Mutating a minibinder against the ribonuclease P protein

A phenylalanine projects from a lysine-rich helix on the target, the protein component of ribonuclease P from an Actinomycetota bacterium. A 70-residue minibinder with three helices is modelled against this helix and the neighbouring strands and loops. All structures and effects on binding here are predictions, not measurements, and may be mistaken.

Target sequence: MDVKILVFKGKQEIKFETLKKSSDFIKLNKEGKFIECGNFKLIILKSNQDIGRLRLGYIISKKIGKAVARNRIKRLIKEVFRNLEKENTVSYDILFIAKKSICNLSYPDLKNQITKSVQPILH

Starting binder: GMSKKEARKLIEETMKMLEKRFKNKSYYSYDEVLKKLRDEYDIDTSKENFSPETVAKIIAALSVIYSDAQ

This is the structural model for those sequences.
Amino acid sequence: MDVKILVFKGKQEIKFETLKKSSDFIKLNKEGKFIECGNFKLIILKSNQDIGRLRLGYIISKKIGKAVARNRIKRLIKEVFRNLEKENTVSYDILFIAKKSICNLSYPDLKNQITKSVQPILH
Amino acid sequence: GMSKKEARKLIEETMKMLEKRFKNKSYYSYDEVLKKLRDEYDIDTSKENFSPETVAKIIAALSVIYSDAQ
Repeated sequence: MDVKILVFKGKQEIKFETLKKSSDFIKLNKEGKFIECGNFKLIILKSNQDIGRLRLGYIISKKIGKAVARNRIKRLIKEVFRNLEKENTVSYDILFIAKKSICNLSYPDLKNQITKSVQPILH
Repeated sequence: GMSKKEARKLIEETMKMLEKRFKNKSYYSYDEVLKKLRDEYDIDTSKENFSPETVAKIIAALSVIYSDAQ
């Protein structure tokens, strides 16, 4: 399983990826909103940060496929989230949980599903 | 890092919280959770101390284990 936090400020990637590991996930589990999205699940929490940013974690279990397939999914979700528009005054922590069915999606379909599920929340 | 004893306390506290939140009828023992973490999530739980990254992976994976148990 691969779990990593990437920090995006607007559309720029900022490297604050490991400093809030267990406490961040504890807070997500306790206070985050769980959203069922069909081919994936999301846990989303607004952050009390002074600077608007989006932090992304992801869970891609070995059940989904071999390392090559899992690495492809990681690259795709990072690229989609990097390019999402959001208000710069609100910060979010997002945990992306892939389901096995995600392997059946093309990049355009995955991008569309993530955008439709997440973009309204980030505004 | 965190000792195995300290990690167990945190994991069990998180398990209890998630059981309440999801109102699961499925009960997992600590040992069953460790087995799932090893077998399904490729997390090494055999060490005396867990790195901060390993603890974070465990806590994140608990959300999946409990949300899927519905």

Each mutant is made from, and compared with, the best design so far, called the reference.

1. What do L10H and R21M do in the binder's first helix? Prediction: Predicted affinity decreases sharply. In the reference, Leu10 rests on target Ile26, while Arg21 touches target Phe34 and hydrogen-bonds to the target backbone at Asn29, Lys30 and Gly32. The mutant cannot be placed reliably. Methionine's side chain cannot donate those hydrogen bonds, though either mutation could be responsible.

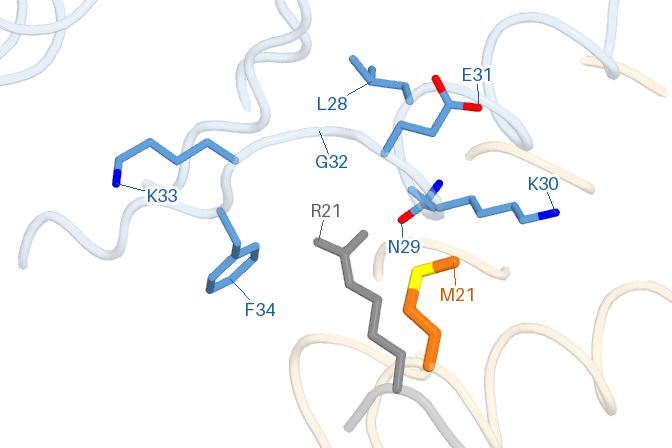
R21M near target Asn29, Lys30, Gly32 and Phe34, with the old side chain gray, the new one orange and target residues blue. These views use one predicted model apiece and draw its polar contacts as dashes; the discussion ignores those that don't recur across predictions.

2. How does I59K, in the third helix, fare? Prediction: It is far inferior by the score. Binder Ile59 lies against target Phe25 and Ile26, and its backbone hydrogen-bonds to target Asn29. With lysine no dependable binding mode emerges, probably because burying a charge on this nonpolar patch is costly.

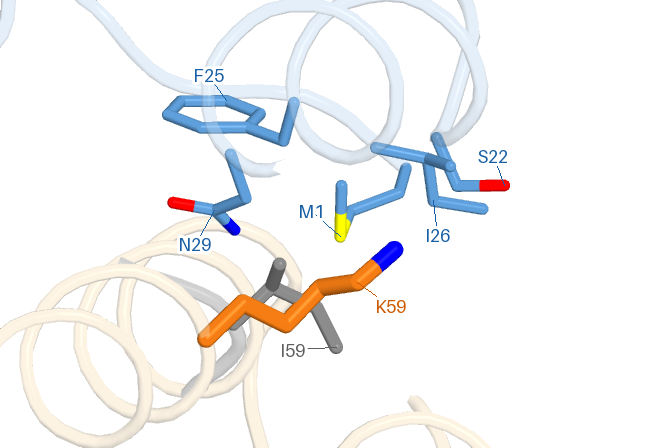
I59K beside target Phe25, Ile26 and Asn29.

3. What follows from F22L, E40R and P52D, one in each helix? Prediction: Predicted affinity increases, and this mutant becomes the reference. Leu22 keeps the contact with target Phe34. Arg40 gives up glutamate's salt bridge to target Lys63 and backbone hydrogen bond to Lys62. Asp52 grazes target Lys20 and Ser22, where proline had no lasting contact, and binder Ser63 leaves Phe34. These contacts do not readily explain the gain.

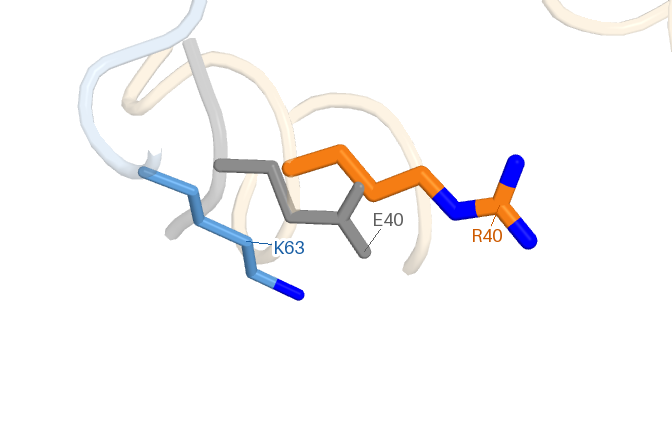
E40R with target Lys63.

4. What if R40E restores the glutamate in the second helix? Prediction: The mutant is superior by the score and takes over as the reference, retaining F22L and P52D. Arginine only brushes target Ser61 and Lys62, and glutamate has no stable contact in this model. A negative charge may simply suit this lysine-rich region better.

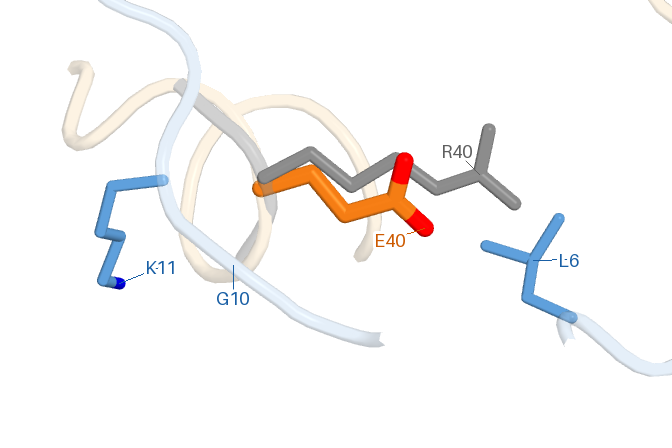
R40E with target Leu6, Gly10 and Lys11, the old binder overlaid on the new pose.

5. How do A56T and I59V affect the third helix's fit? Prediction: Computed affinity decreases greatly. Thr56 still meets target Phe25 and hydrogen-bonds to the backbone of target Ser22, but binder Asp52 loses its own hydrogen bonds to that serine. Val59 stays on target Phe25 and Ile26 without the backbone bond to Asn29. The branched threonine, the shorter valine or both may seat the helix less well.

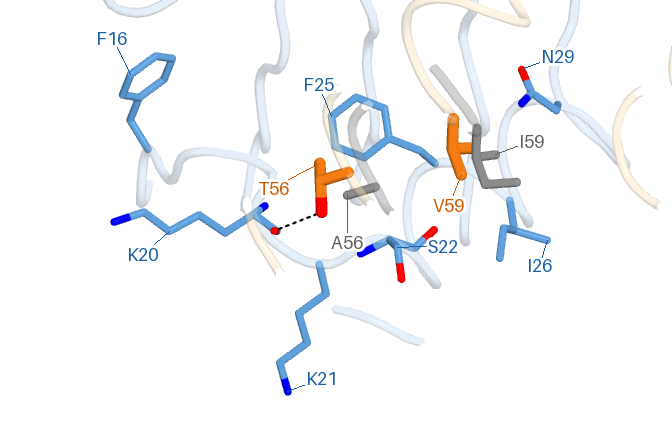
A56T and I59V near target Ser22, Phe25, Ile26 and Asn29.

6. Does V64A, further along that helix, matter? Prediction: Expected affinity is essentially unchanged, and the reference stays. Valine touches target Ile97, whereas alanine touches target Ile59, and binder Leu18 gains a contact with target Phe34. The new packing may offset the old.

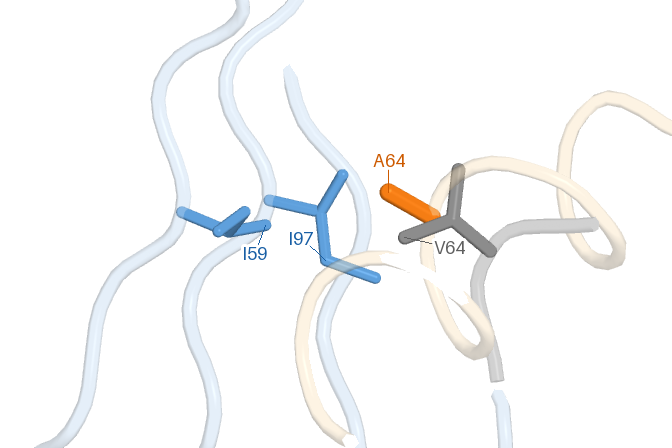
V64A with target Ile59 and Ile97.

7. What comes of A60I, midway along the third helix? Prediction: By the score it is much inferior. Ala60 sits against target Phe25. Isoleucine also reaches target Met1, Val3 and Ile59, but the binder moves. The added contacts probably reflect a side chain too large for the original fit.

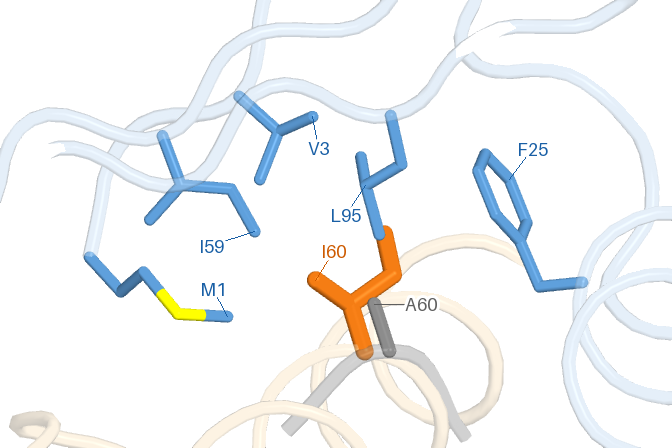
A60I among target Met1, Val3, Phe25 and Ile59.

8. What about Y28L, R38M and D68W together? Prediction: There is a large decrease in predicted affinity. Binder loop position 28 stays clear of the target, and Met38 in the second helix just skims target Lys62. In the third helix, Trp68 forfeits aspartate's salt bridge to target Lys41. The binder shifts and loses packing on target Ser22, Asn29 and Phe34. The missing charge pair is a plausible cause, but is not tested alone.

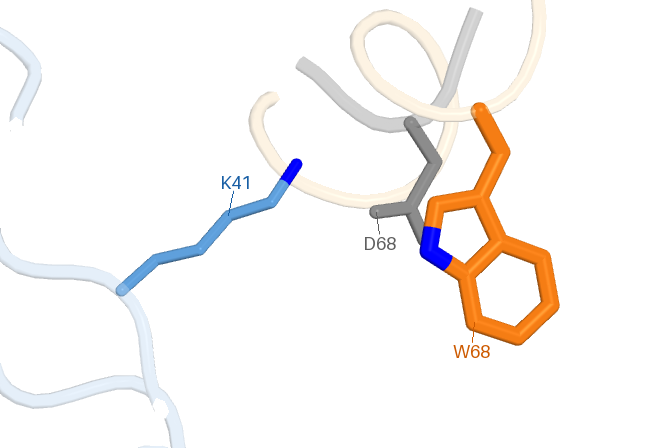
D68W beside target Lys41.

9. How does the binder respond to L22K, E53D and I59R? Prediction: Modelled affinity decreases steeply. No trustworthy complex forms. Binder position 53 has no regular partner in the reference, but Leu22 covers target Phe34, and binder Ile59 covers target Phe25 and Ile26. As with I59K, charge at nonpolar contacts is the likely problem.

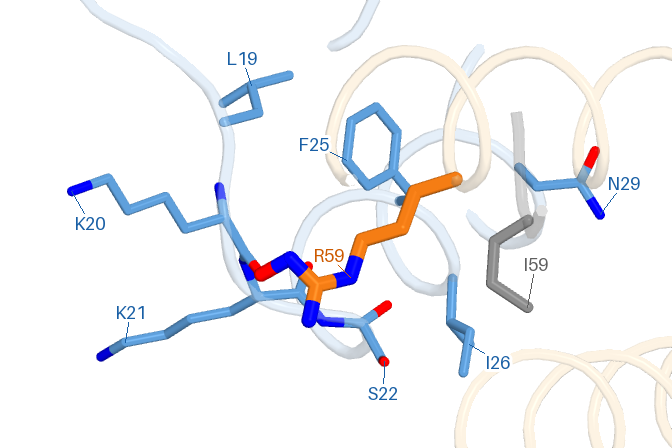
I59R near target Phe25, Ile26 and Asn29.

10. What is the effect of Y41S in the second helix? Prediction: This mutant is far inferior by the score. Tyrosine leans on target Ile59, while serine makes only glancing contact with target Ile59 through Lys62. New backbone hydrogen bonds form nearby, but binder Asp52 and Val55 let go of target Ser22. The large ring seems to help position the whole binder.

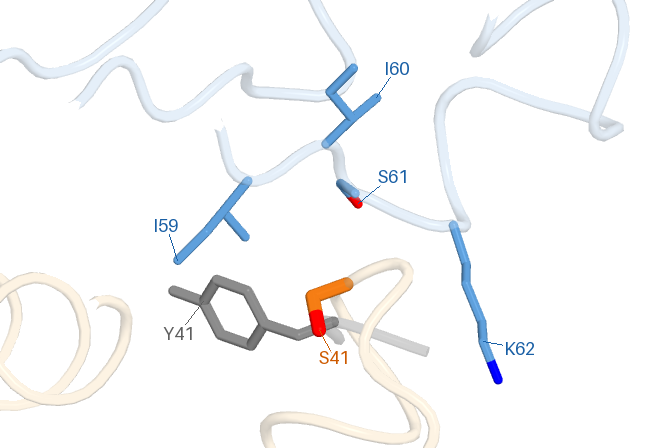
Y41S with target Ile59 through Lys62, the old binder overlaid on the new pose.

11. Where do A56L and D68P lead? Prediction: Predicted affinity decreases heavily. In the reference, Ala56 nestles against target Ser22 and Phe25, and Asp68 pairs with target Lys41. The mutant's placement is uncertain. Leucine may crowd the first site, while proline removes the charge and may distort the helix end.

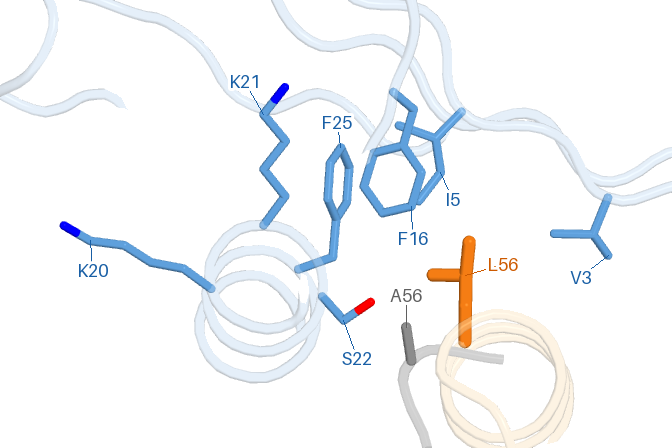
A56L near target Lys21, Ser22 and Phe25.

12. Does S63A in the third helix make a difference? Prediction: It is about level by the score and is not kept. A hydrogen bond to target Asn29 gives way to packing on Phe34, and binder Asp42 gains a salt bridge to target Lys11. The hydroxyl appears dispensable.

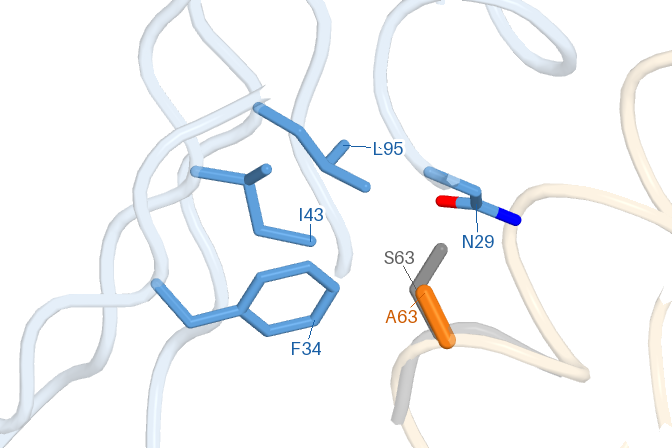
S63A with target Asn29 and Phe34.

13. What happens with A56E and V64H? Prediction: Expected affinity decreases by a wide margin. The reference's contacts with target Ser22, Phe25 and Ile97 give way to a complex with no reliable arrangement. Both mutations put larger, polar groups on mostly nonpolar surface, and either could be at fault.

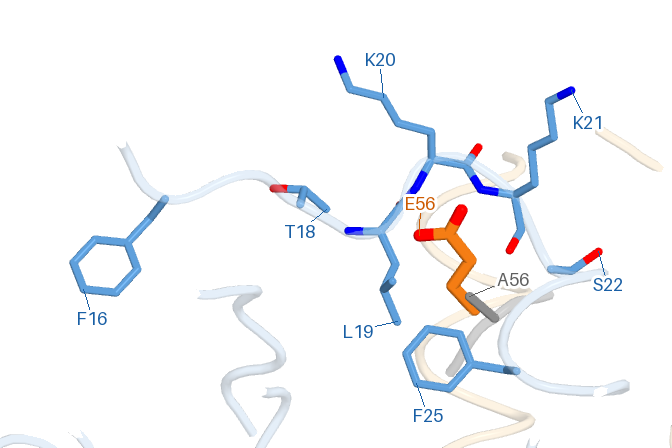
A56E near target Lys20, Ser22 and Phe25.

14. How do L10M, S26A and A56K turn out? Prediction: The combination is greatly inferior by the score. It finds no convincing position on the target. In the reference, binder Ser26 lies in a loop without steady contact, and Leu10 meets target Ile26. Crowding target Phe25 with Lys56 would fit the other mutants at that position, although none isolates it.

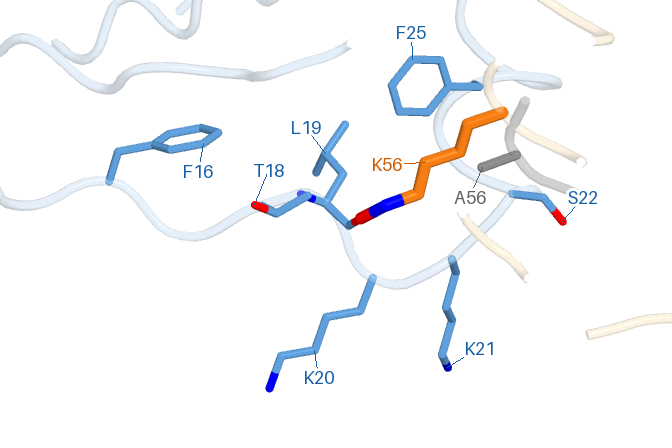
A56K near target Lys21, Ser22 and Phe25.

15. What do M17N and A69R bring? Prediction: Computed affinity holds roughly steady, so the reference remains. In the first helix, Met17 lies across target Asn29 and Lys30, which asparagine hardly reaches. Binder position 69 has no stable contact either way, and binder Lys57 picks up target Ile59. Methionine's packing does not seem essential.

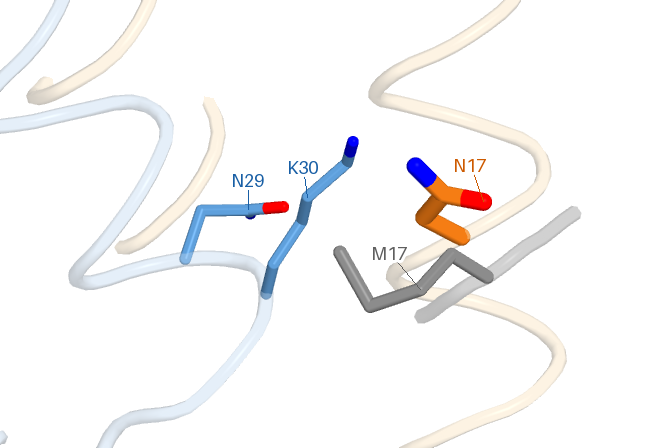
M17N with target Asn29 and Lys30.

16. What results from L18Y and A60M? Prediction: Predicted affinity decreases strongly. Tyr18 adds a hydrogen bond to target Asn29 and contact with Phe34, and Met60 extends beyond target Phe25 to Gly57, Ile59 and Leu95. Yet the binder is displaced, and its Arg21, Leu22 and Asp52 each lose a contact. Given A60I, bulk at position 60 is the likelier cause.

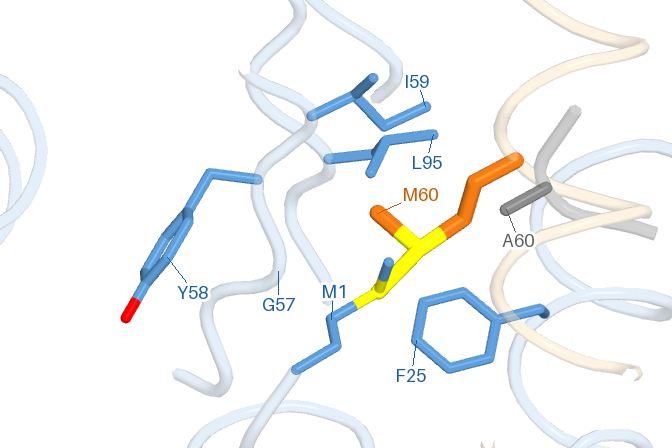
A60M among target Phe25, Gly57, Ile59 and Leu95.

17. How do T14Q and V55I fare? Prediction: The pair is superior by the score and becomes the reference. In the first helix, Thr14 scarcely reaches target Asn29, whereas the longer glutamine hydrogen-bonds to it and rests on target Ile26. Ile55 keeps valine's contact with target Ser22, and binder Lys57 gains one with target Ile59. Glutamine's reach may explain the gain, but the two mutations are not separated.

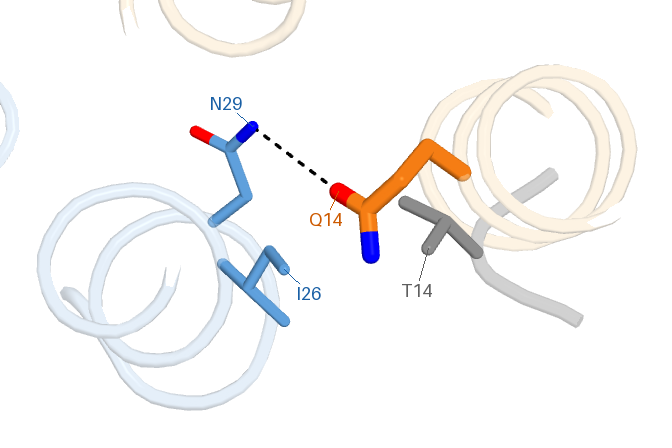
T14Q with target Ile26 and Asn29.

18. What do E40V, I55V and I59V do together? Prediction: Modelled affinity decreases sharply. In this reference, Glu40 has a salt bridge to target Lys63 and a backbone hydrogen bond to Lys62, and valine makes neither. Val55 and Val59 keep their partners, but binder Gln14 loses target Ile26 and binder Tyr41 loses target Ile59. Lost charge pairing and looser packing may both contribute.

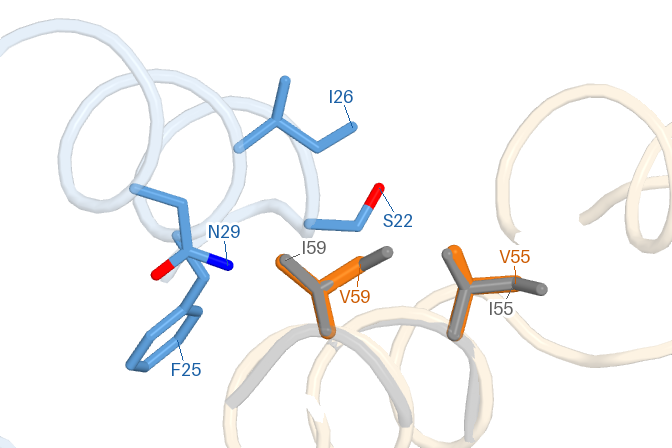
I59V and I55V with target Ser22, Phe25, Ile26 and Asn29, the old binder overlaid on the new pose.

The best design overall is mutant 17, which carries T14Q, F22L, P52D and V55I. It is far superior to the start by the score, and its interface is modelled with confidence.

Final binder: GMSKKEARKLIEEQMKMLEKRLKNKSYYSYDEVLKKLRDEYDIDTSKENFSDETIAKIIAALSVIYSDAQ

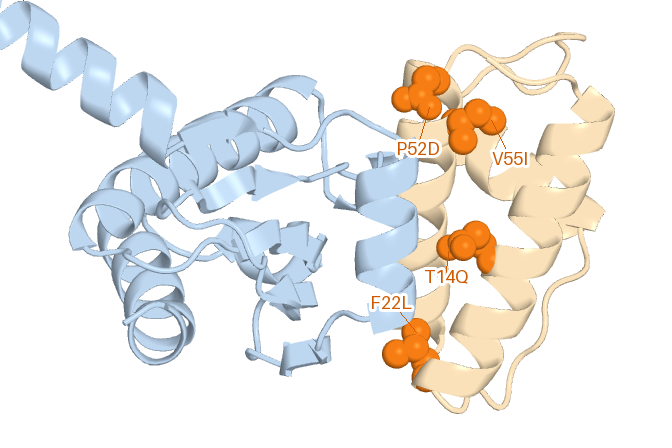
The final complex, with the target pale blue, the binder pale orange and side chains that differ from the start as orange spheres.

What does this target want from a binder? The predictions favor a close nonpolar fit over target Phe25 and Ile26, with isoleucine at binder position 59 and small alanines at 60 and probably 56. They also favor a large ring at binder position 41 against target Ile59, and appear to suit a nonpolar residue at 22 against target Phe34.

Around this core, the favored design has polar partners: Gln14 for target Asn29, Arg21 for the backbone at the end of that target helix, Asp52 for target Ser22, and Glu40 and Asp42 for target Lys63 and Lys62. Binder positions 17, 63 and 64 tolerate the smaller residues tried. The predictions argue against positive charge at binder positions 59 and 40, shrinking Tyr41, and adding bulk at 60 or probably 56, even when the larger side chain makes more contacts.